# Designing an antibody Fv against a DUF982 protein

The target is a DUF982 domain-containing protein from Hyphomicrobiales.

Target sequence: MRDSWETPVKVMFNGDTRDSASTMDAADCVFSCCPEESGPVYDTAMRCFAEVFDERQSPTKARDAFVELIESSPSIEIVATR

Starting heavy (HC) and light (LC) chains, each numbered sequentially: VH: QVQLQESGPGLVAPSQSLSITCTVSGFSLTDAEINWVRQPPGKGLEWLGMILGEEAIAYNSALKSRLSISKDNSKSQVFLKMNSLHTDDTARYYCARTTQGALGYWGQGTTLTVSS VL: DIVLTQSPASLSASVGETVTITCRASGNIYDELAWYQQKQGKSPQLLVYYADNLADGVPSRFSGSGSGTQYSLKINSLQPEDFGSYYCQHGNFPRSTFGGGTKLEIK

Here is the predicted structure of the unmutated complex.
């Protein structure tokens, strides 16, 4: 299963934008932008990412989990999901 | 075939810094998750941290302030650095690759002795 | 962080016996539990991943089980080569932990 999203997720953090187009990109984004994040939404996203890396989960599920995590985070926002 | 090999200084004085290199072959480091694990003489295994991708790095919470993990994909090398060494840091240090949610491939380890 | 409590810390058994080692997690780890065997002077070797899947080349006398917070490794009909140390590990992304280990010795 290829780790690639047809529709990237663009986020803004501290005035800078980043595109995530894969689960790997999303992990990099979370660790860069949300280093102190924790809680049930974070834990679910991390487990989902790990499942994708182990080829046990669809990359689309990781994208959904990433979007939910970003939407729950006060310091980062989604700019576009086109 | 997948291989990992650790190399380090062997003997270091207290308060100094450690640098250990994990050289890998048989797979691409770019998308691989590499873990560091240590084992003091006669004791159990202690996970130290991991690196995946360019920015996904995590550390053992108790040791986080003293650890740094980095890599060079072009050289197939992962680096573990540890500052402010104590004699309690005497251990065999391993690198290992995650496969299927577990550490499927291990290096042979390299021994670090911290002694004055 | 998840804490793994492994028991017993040491165990004596005879060849041919069946033994069980347990690993309790401080919270649900969703079957992300591995077991390792380590013989003296050697690197650890993976036995079981995802709680109950045997790694390639591991004899069928080994089996893993459990879910949630309670996991076990069972070794049927012990052989001389099975004596050594055993560790459980929670390999969840991004952080991992090991249990304290179980030393399995010949009686």

All structures and binding effects here are computed predictions, not measurements.

## CDR-H2 and the CDR3 loops

Q: Would HC E55H make the binder better?

A: Probably, yes. In CDR-H2, E55 forms a salt bridge with target R18 but sits near the negative target D28. Histidine gives up the bridge while keeping the packing and backbone hydrogen bond to D28. Relief of charge repulsion seems to outweigh both that loss and HC A56's lost contacts with target A27 and D28. This mutant becomes the baseline.

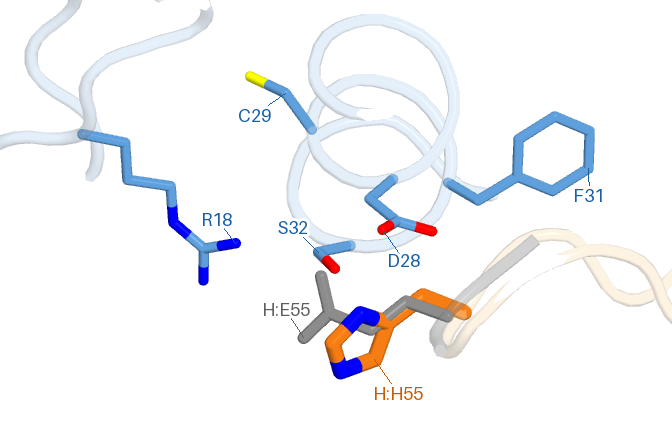
HC E55H, with the old side chain gray, the new one orange, and target residues including R18 and D28 blue. In every panel, a dashed line is a polar contact in that particular model; some don't hold up in repeat predictions, and the text doesn't count them.

Q: If HC A56N/Q100H and LC F93W/P94E were the only differences from the baseline, would binding remain the same?

A: No, it is predicted to fall sharply, and no reliable complex emerges. In the baseline, LC F93 and P94 lie against hydrophobic target F31 and M46. Extra bulk and a charge may fit poorly there, though no single replacement can be blamed.

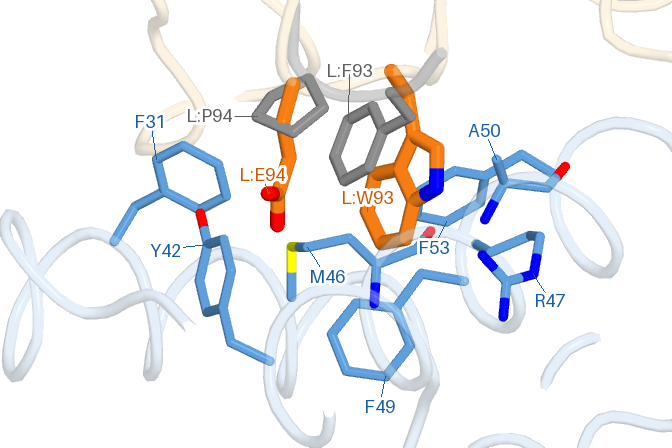
LC F93W/P94E, overlaid on the baseline pose beside target F31, M46 and F53.

Q: Relative to the baseline, would HC Q100N be expected to raise or lower binding?

A: Most likely neither. This CDR-H3 residue only grazes target D54 with either amide, so shortening it alters little. The baseline keeps Q100.

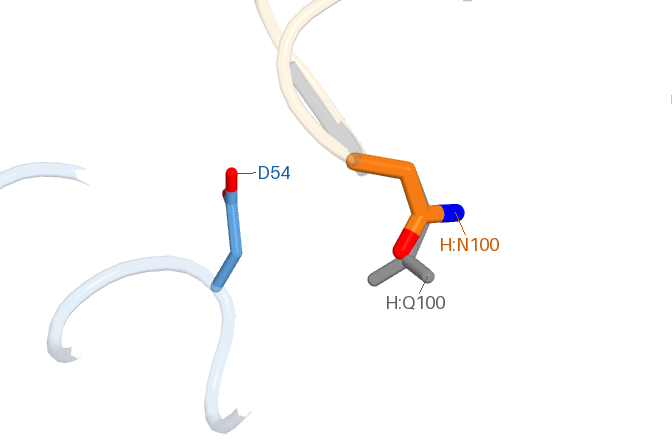
HC Q100N beside target D54.

## The CDR1 loops

Q: How does binding shift, if at all, with LC Y30D?

A: The prediction shifts downward. Y30 in CDR-L1 rests against target R47, and aspartate trades that packing for a salt bridge. The ring's broad contact may be worth more than a charge pair that must compete with water.

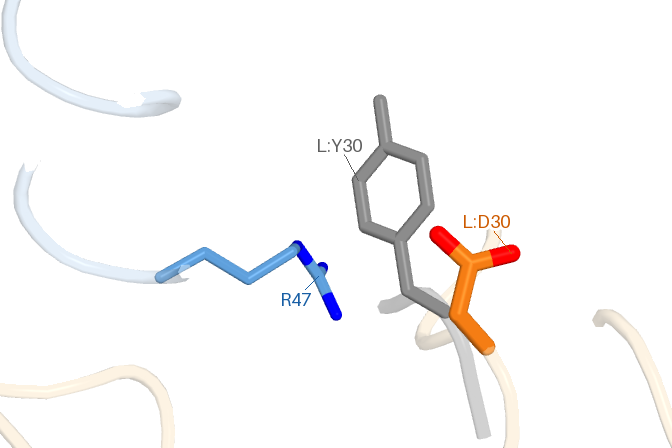
LC Y30D beside target R47.

Q: Would HC E33R improve the binder?

A: Probably, yes. E33 in CDR-H1 has no lasting target contact, whereas arginine just reaches target D54. A positive charge plausibly suits this acidic neighbor better, even though LC Y50 loses its hydrogen bond to target R56. The replacement joins the baseline.

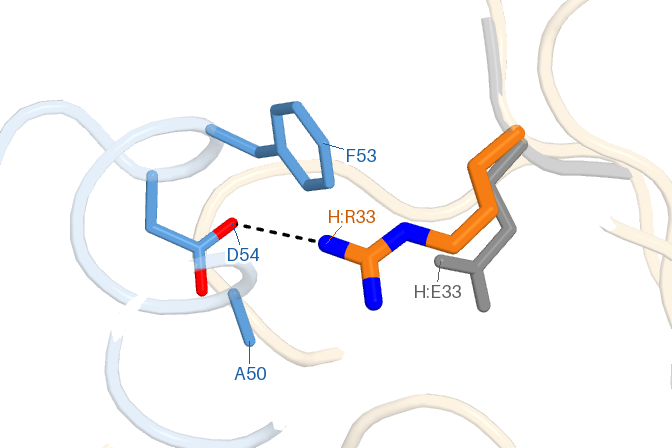
HC E33R near target A50, F53 and D54.

## Around target D28, F31 and F53

Q: If only HC G53S/A56T and LC F93L/P94A were changed, would binding stay the same?

A: No, it is predicted to increase. HC S53 hydrogen-bonds to target D28, which glycine hardly reaches. HC T56 bonds to both the side chain and backbone of D28 while staying against target F31.

In CDR-L3, L93 keeps phenylalanine's contacts with target F31, M46, F49 and F53, drops A50, and adds a backbone-to-backbone hydrogen bond with M46. LC A94 trades target F31 for Y42 while keeping M46, which LC N92 now also touches. Meanwhile, HC D31 loses its packing with target M24, and HC E54 and H55 lose their backbone bonds to target D28. The new hydrogen bonds may explain the gain, but the four replacements share the credit, and all are carried forward.

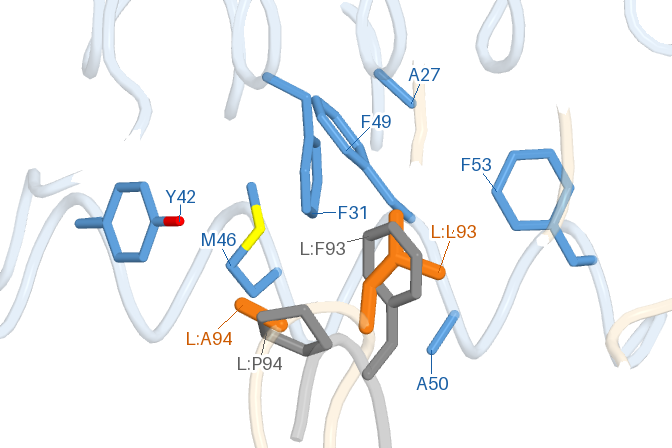
LC F93L/P94A among target F31, Y42, M46, F49 and F53.

Q: Should HC A58F raise or lower binding relative to the baseline?

A: Lower it, the prediction suggests. Phenylalanine in CDR-H2 presses against target F31, which alanine only brushes. However, LC L93 loses its own contact with F31, and HC H55 and T56 each lose a contact with target D28. The large ring appears to displace useful neighbors.

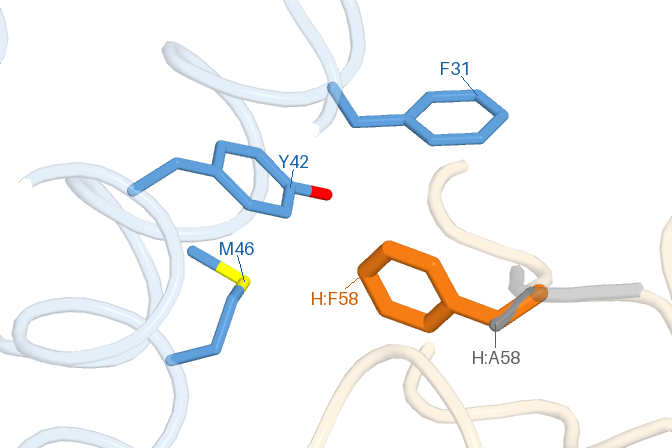
HC A58F near target F31, Y42 and M46.

Q: Can you tell me how binding shifts, if at all, with HC R33K/L52S/G101S and LC Y49R?

A: Predicted binding drops steeply, and the mutant cannot be placed with confidence. In the current baseline, HC R33 forms a salt bridge with target D54, the HC G101 backbone bonds to that same residue, and HC L52 covers target M24 and F53. Framework residue LC Y49 has no steady contact. Disturbing several anchors together is a likely cause.

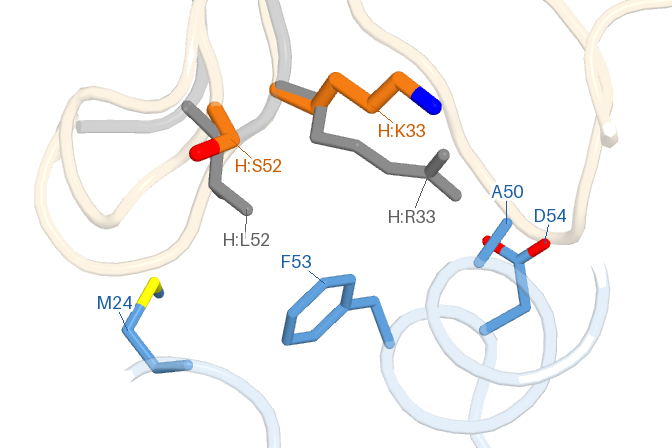
HC R33K/L52S, overlaid on the baseline pose beside target M24, F53 and D54.

Q: Would HC E54K/T56A with LC G91L/N92H make a better binder?

A: Probably not; it looks worse. HC A56 still touches target F31 but lacks threonine's bonds to target D28. LC H92 adds target Y42 to its M46 contact, while LC A94 loses both and LC L93 loses its backbone bond to M46. HC 54 and LC 91 make no steady contact before or after. New contacts from HC R33 to target F53 and HC Q100 to target D54 apparently cannot compensate.

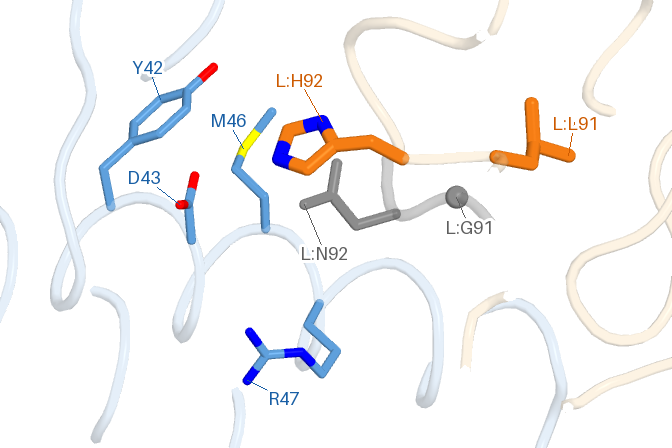
LC G91L/N92H near target Y42, D43, M46 and R47.

Q: If HC L52Y/G101D and LC L93E/R95P were the only changes, would binding hold steady?

A: No, a large decrease is predicted, with no dependable pose to inspect. LC L93E puts a charge where leucine meets the hydrophobic patch, and LC R95P removes a salt bridge to target D43. HC G101D may bring an acid near target D54, while HC L52Y adds bulk by target M24 and F53. Their separate effects are unresolved.

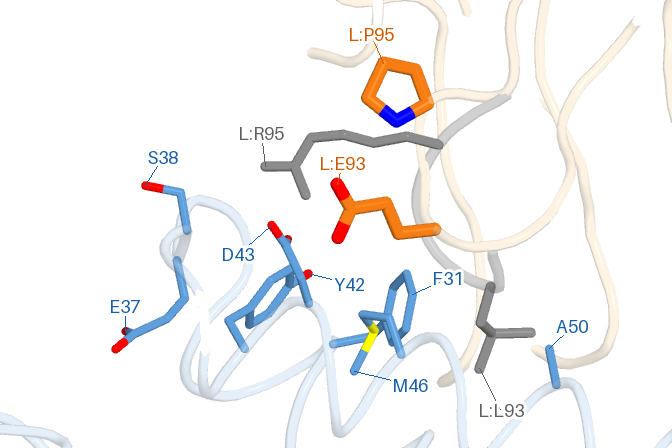
LC L93E/R95P, overlaid on the baseline pose beside target F31, D43 and M46.

## The charged rim and the hydrophobic patch

Q: Compared with the baseline, would LC R95Q raise or lower binding?

A: Neither; predicted binding is about the same. Glutamine loses the salt bridge to target D43 and makes no lasting contact of its own, suggesting that this bridge contributes little. The baseline keeps R95.

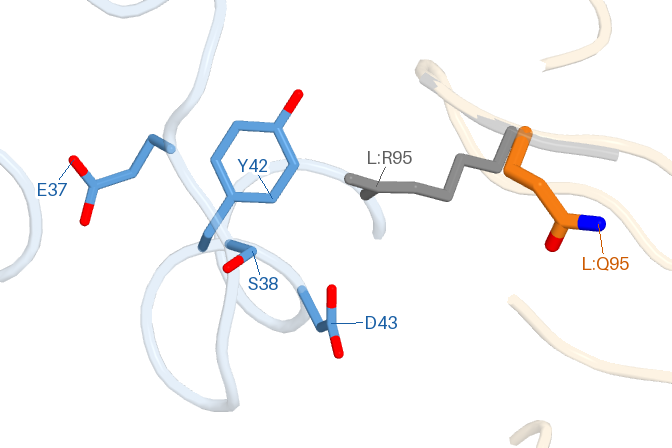
LC R95Q near target E37, S38, Y42 and D43.

Q: Which way, if any, does binding move with HC D31S?

A: It is not expected to move. Both side chains only skim target M24 from CDR-H1, so there seems little to gain or lose. HC D31 stays.

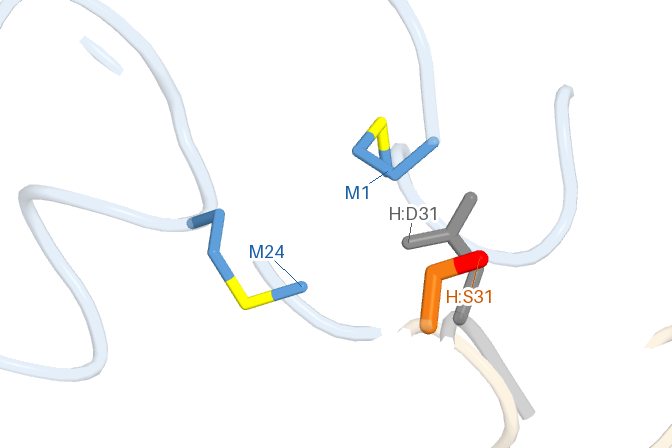
HC D31S near target M1 and M24.

Q: Would HC R33E/E54P/T56A with LC A94P make the binder better?

A: Probably not; it looks far worse. HC E33 loses the salt bridge to target D54, HC A56 loses the hydrogen bonds to target D28, and HC 54 remains without a steady partner. LC P94 adds target F31, but LC L93 loses F31 and its backbone bond to target M46, and LC N92 slips off M46. Scattered gains at HC M50, HC Q100 and LC L93 seem unable to offset reverting three earlier replacements.

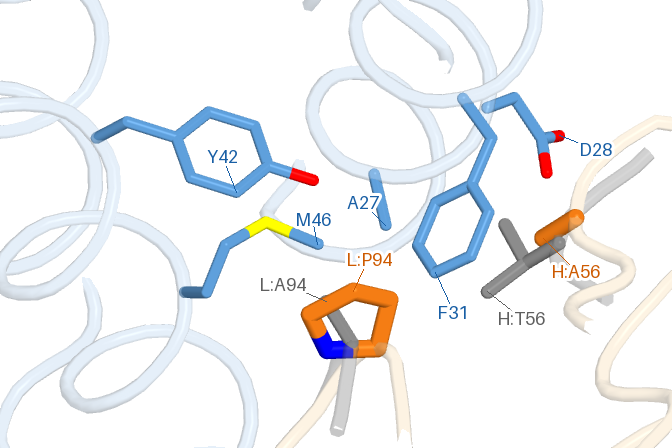
LC A94P and HC T56A near target D28, F31, Y42 and M46.

Q: If LC E32W were the only difference, would binding remain the same?

A: Yes, roughly, by prediction. E32 in CDR-L1 leans on target R47 and lies near the like-charged target E51. Tryptophan instead contacts target A50 and E51, and HC Q100 gains hydrogen bonds to target D54. These contacts look favorable and do not explain the flat result. The replacement is not kept.

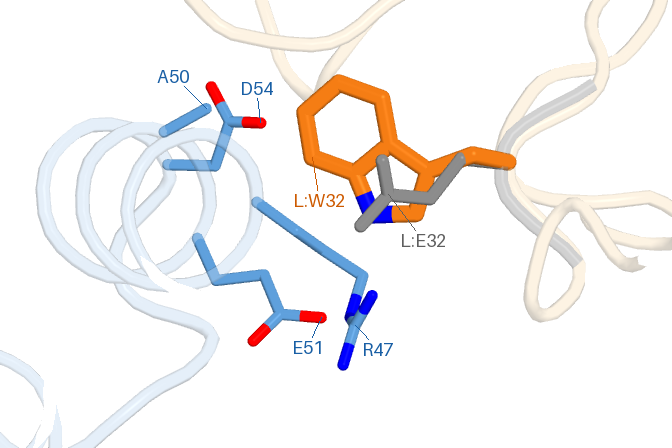
LC E32W near target R47, A50, E51 and D54.

Q: Relative to the baseline, would LC N92D be expected to raise or lower binding?

A: Neither is expected. Aspartate resembles asparagine in shape and rests against target M46 just as it does, so the charge seems tolerated. The baseline retains N92.

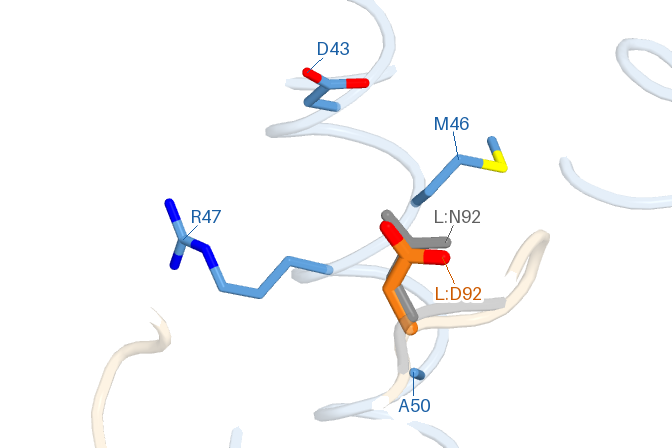
LC N92D near target D43, M46, R47 and A50.

Q: How does binding shift, if at all, with HC L52G/S53D and LC E32I/L93S?

A: It shifts far downward in the prediction, and no trustworthy pose is found. Both leucines that meet target F53 are gone, and HC S53's hydrogen bond to target D28 gives way to a potentially repelling acid. These look likelier causes than LC E32I, since that position tolerates tryptophan, but none is tested alone.

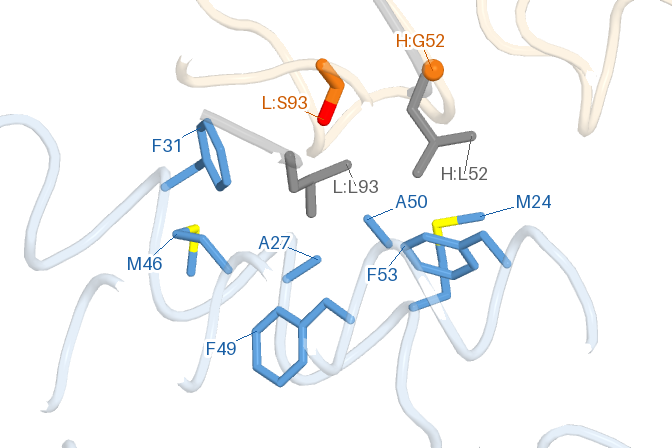
LC L93S and HC L52G, overlaid on the baseline pose beside target M24, F31, M46 and F53.

## The whole interface

The best design carries HC E33R/G53S/E55H/A56T and LC F93L/P94A. It is predicted to bind far better than the start, with a confidently modelled interface.

Final sequence: VH: QVQLQESGPGLVAPSQSLSITCTVSGFSLTDARINWVRQPPGKGLEWLGMILSEHTIAYNSALKSRLSISKDNSKSQVFLKMNSLHTDDTARYYCARTTQGALGYWGQGTTLTVSS VL: DIVLTQSPASLSASVGETVTITCRASGNIYDELAWYQQKQGKSPQLLVYYADNLADGVPSRFSGSGSGTQYSLKINSLQPEDFGSYYCQHGNLARSTFGGGTKLEIK

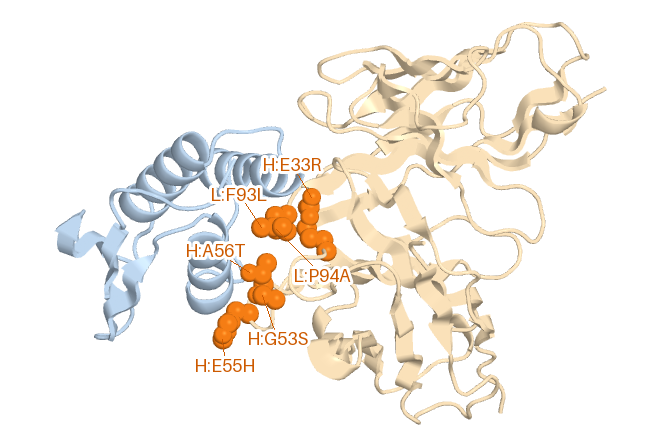
The final complex, with the target pale blue, the binder pale orange, and side chains that differ from the start as orange spheres.

The predictions favor moderately sized hydrophobic side chains over the target's nonpolar surface: LC L93 against F31, M46, F49 and F53, LC A94 against Y42 and M46, and HC L52 against M24 and F53. Target R47 is better served by tyrosine at LC 30 than by aspartate.

At target D28, they favor small hydroxyl side chains at HC 53 and 56, although these gains come as part of a group, and histidine over glutamate at HC 55. At target D54, they favor arginine at HC 33, alongside hydrogen bonds from LC Y50 and the HC G101 backbone. HC 31 and 100 and LC 32, 92 and 95 tolerate the single replacements tried.

The predictions argue against acids facing target D28 or D54, a bulky ring at HC 58, and combinations that strip the leucines from HC 52 and LC 93. An added contact or salt bridge is not enough in itself, especially when it costs existing packing.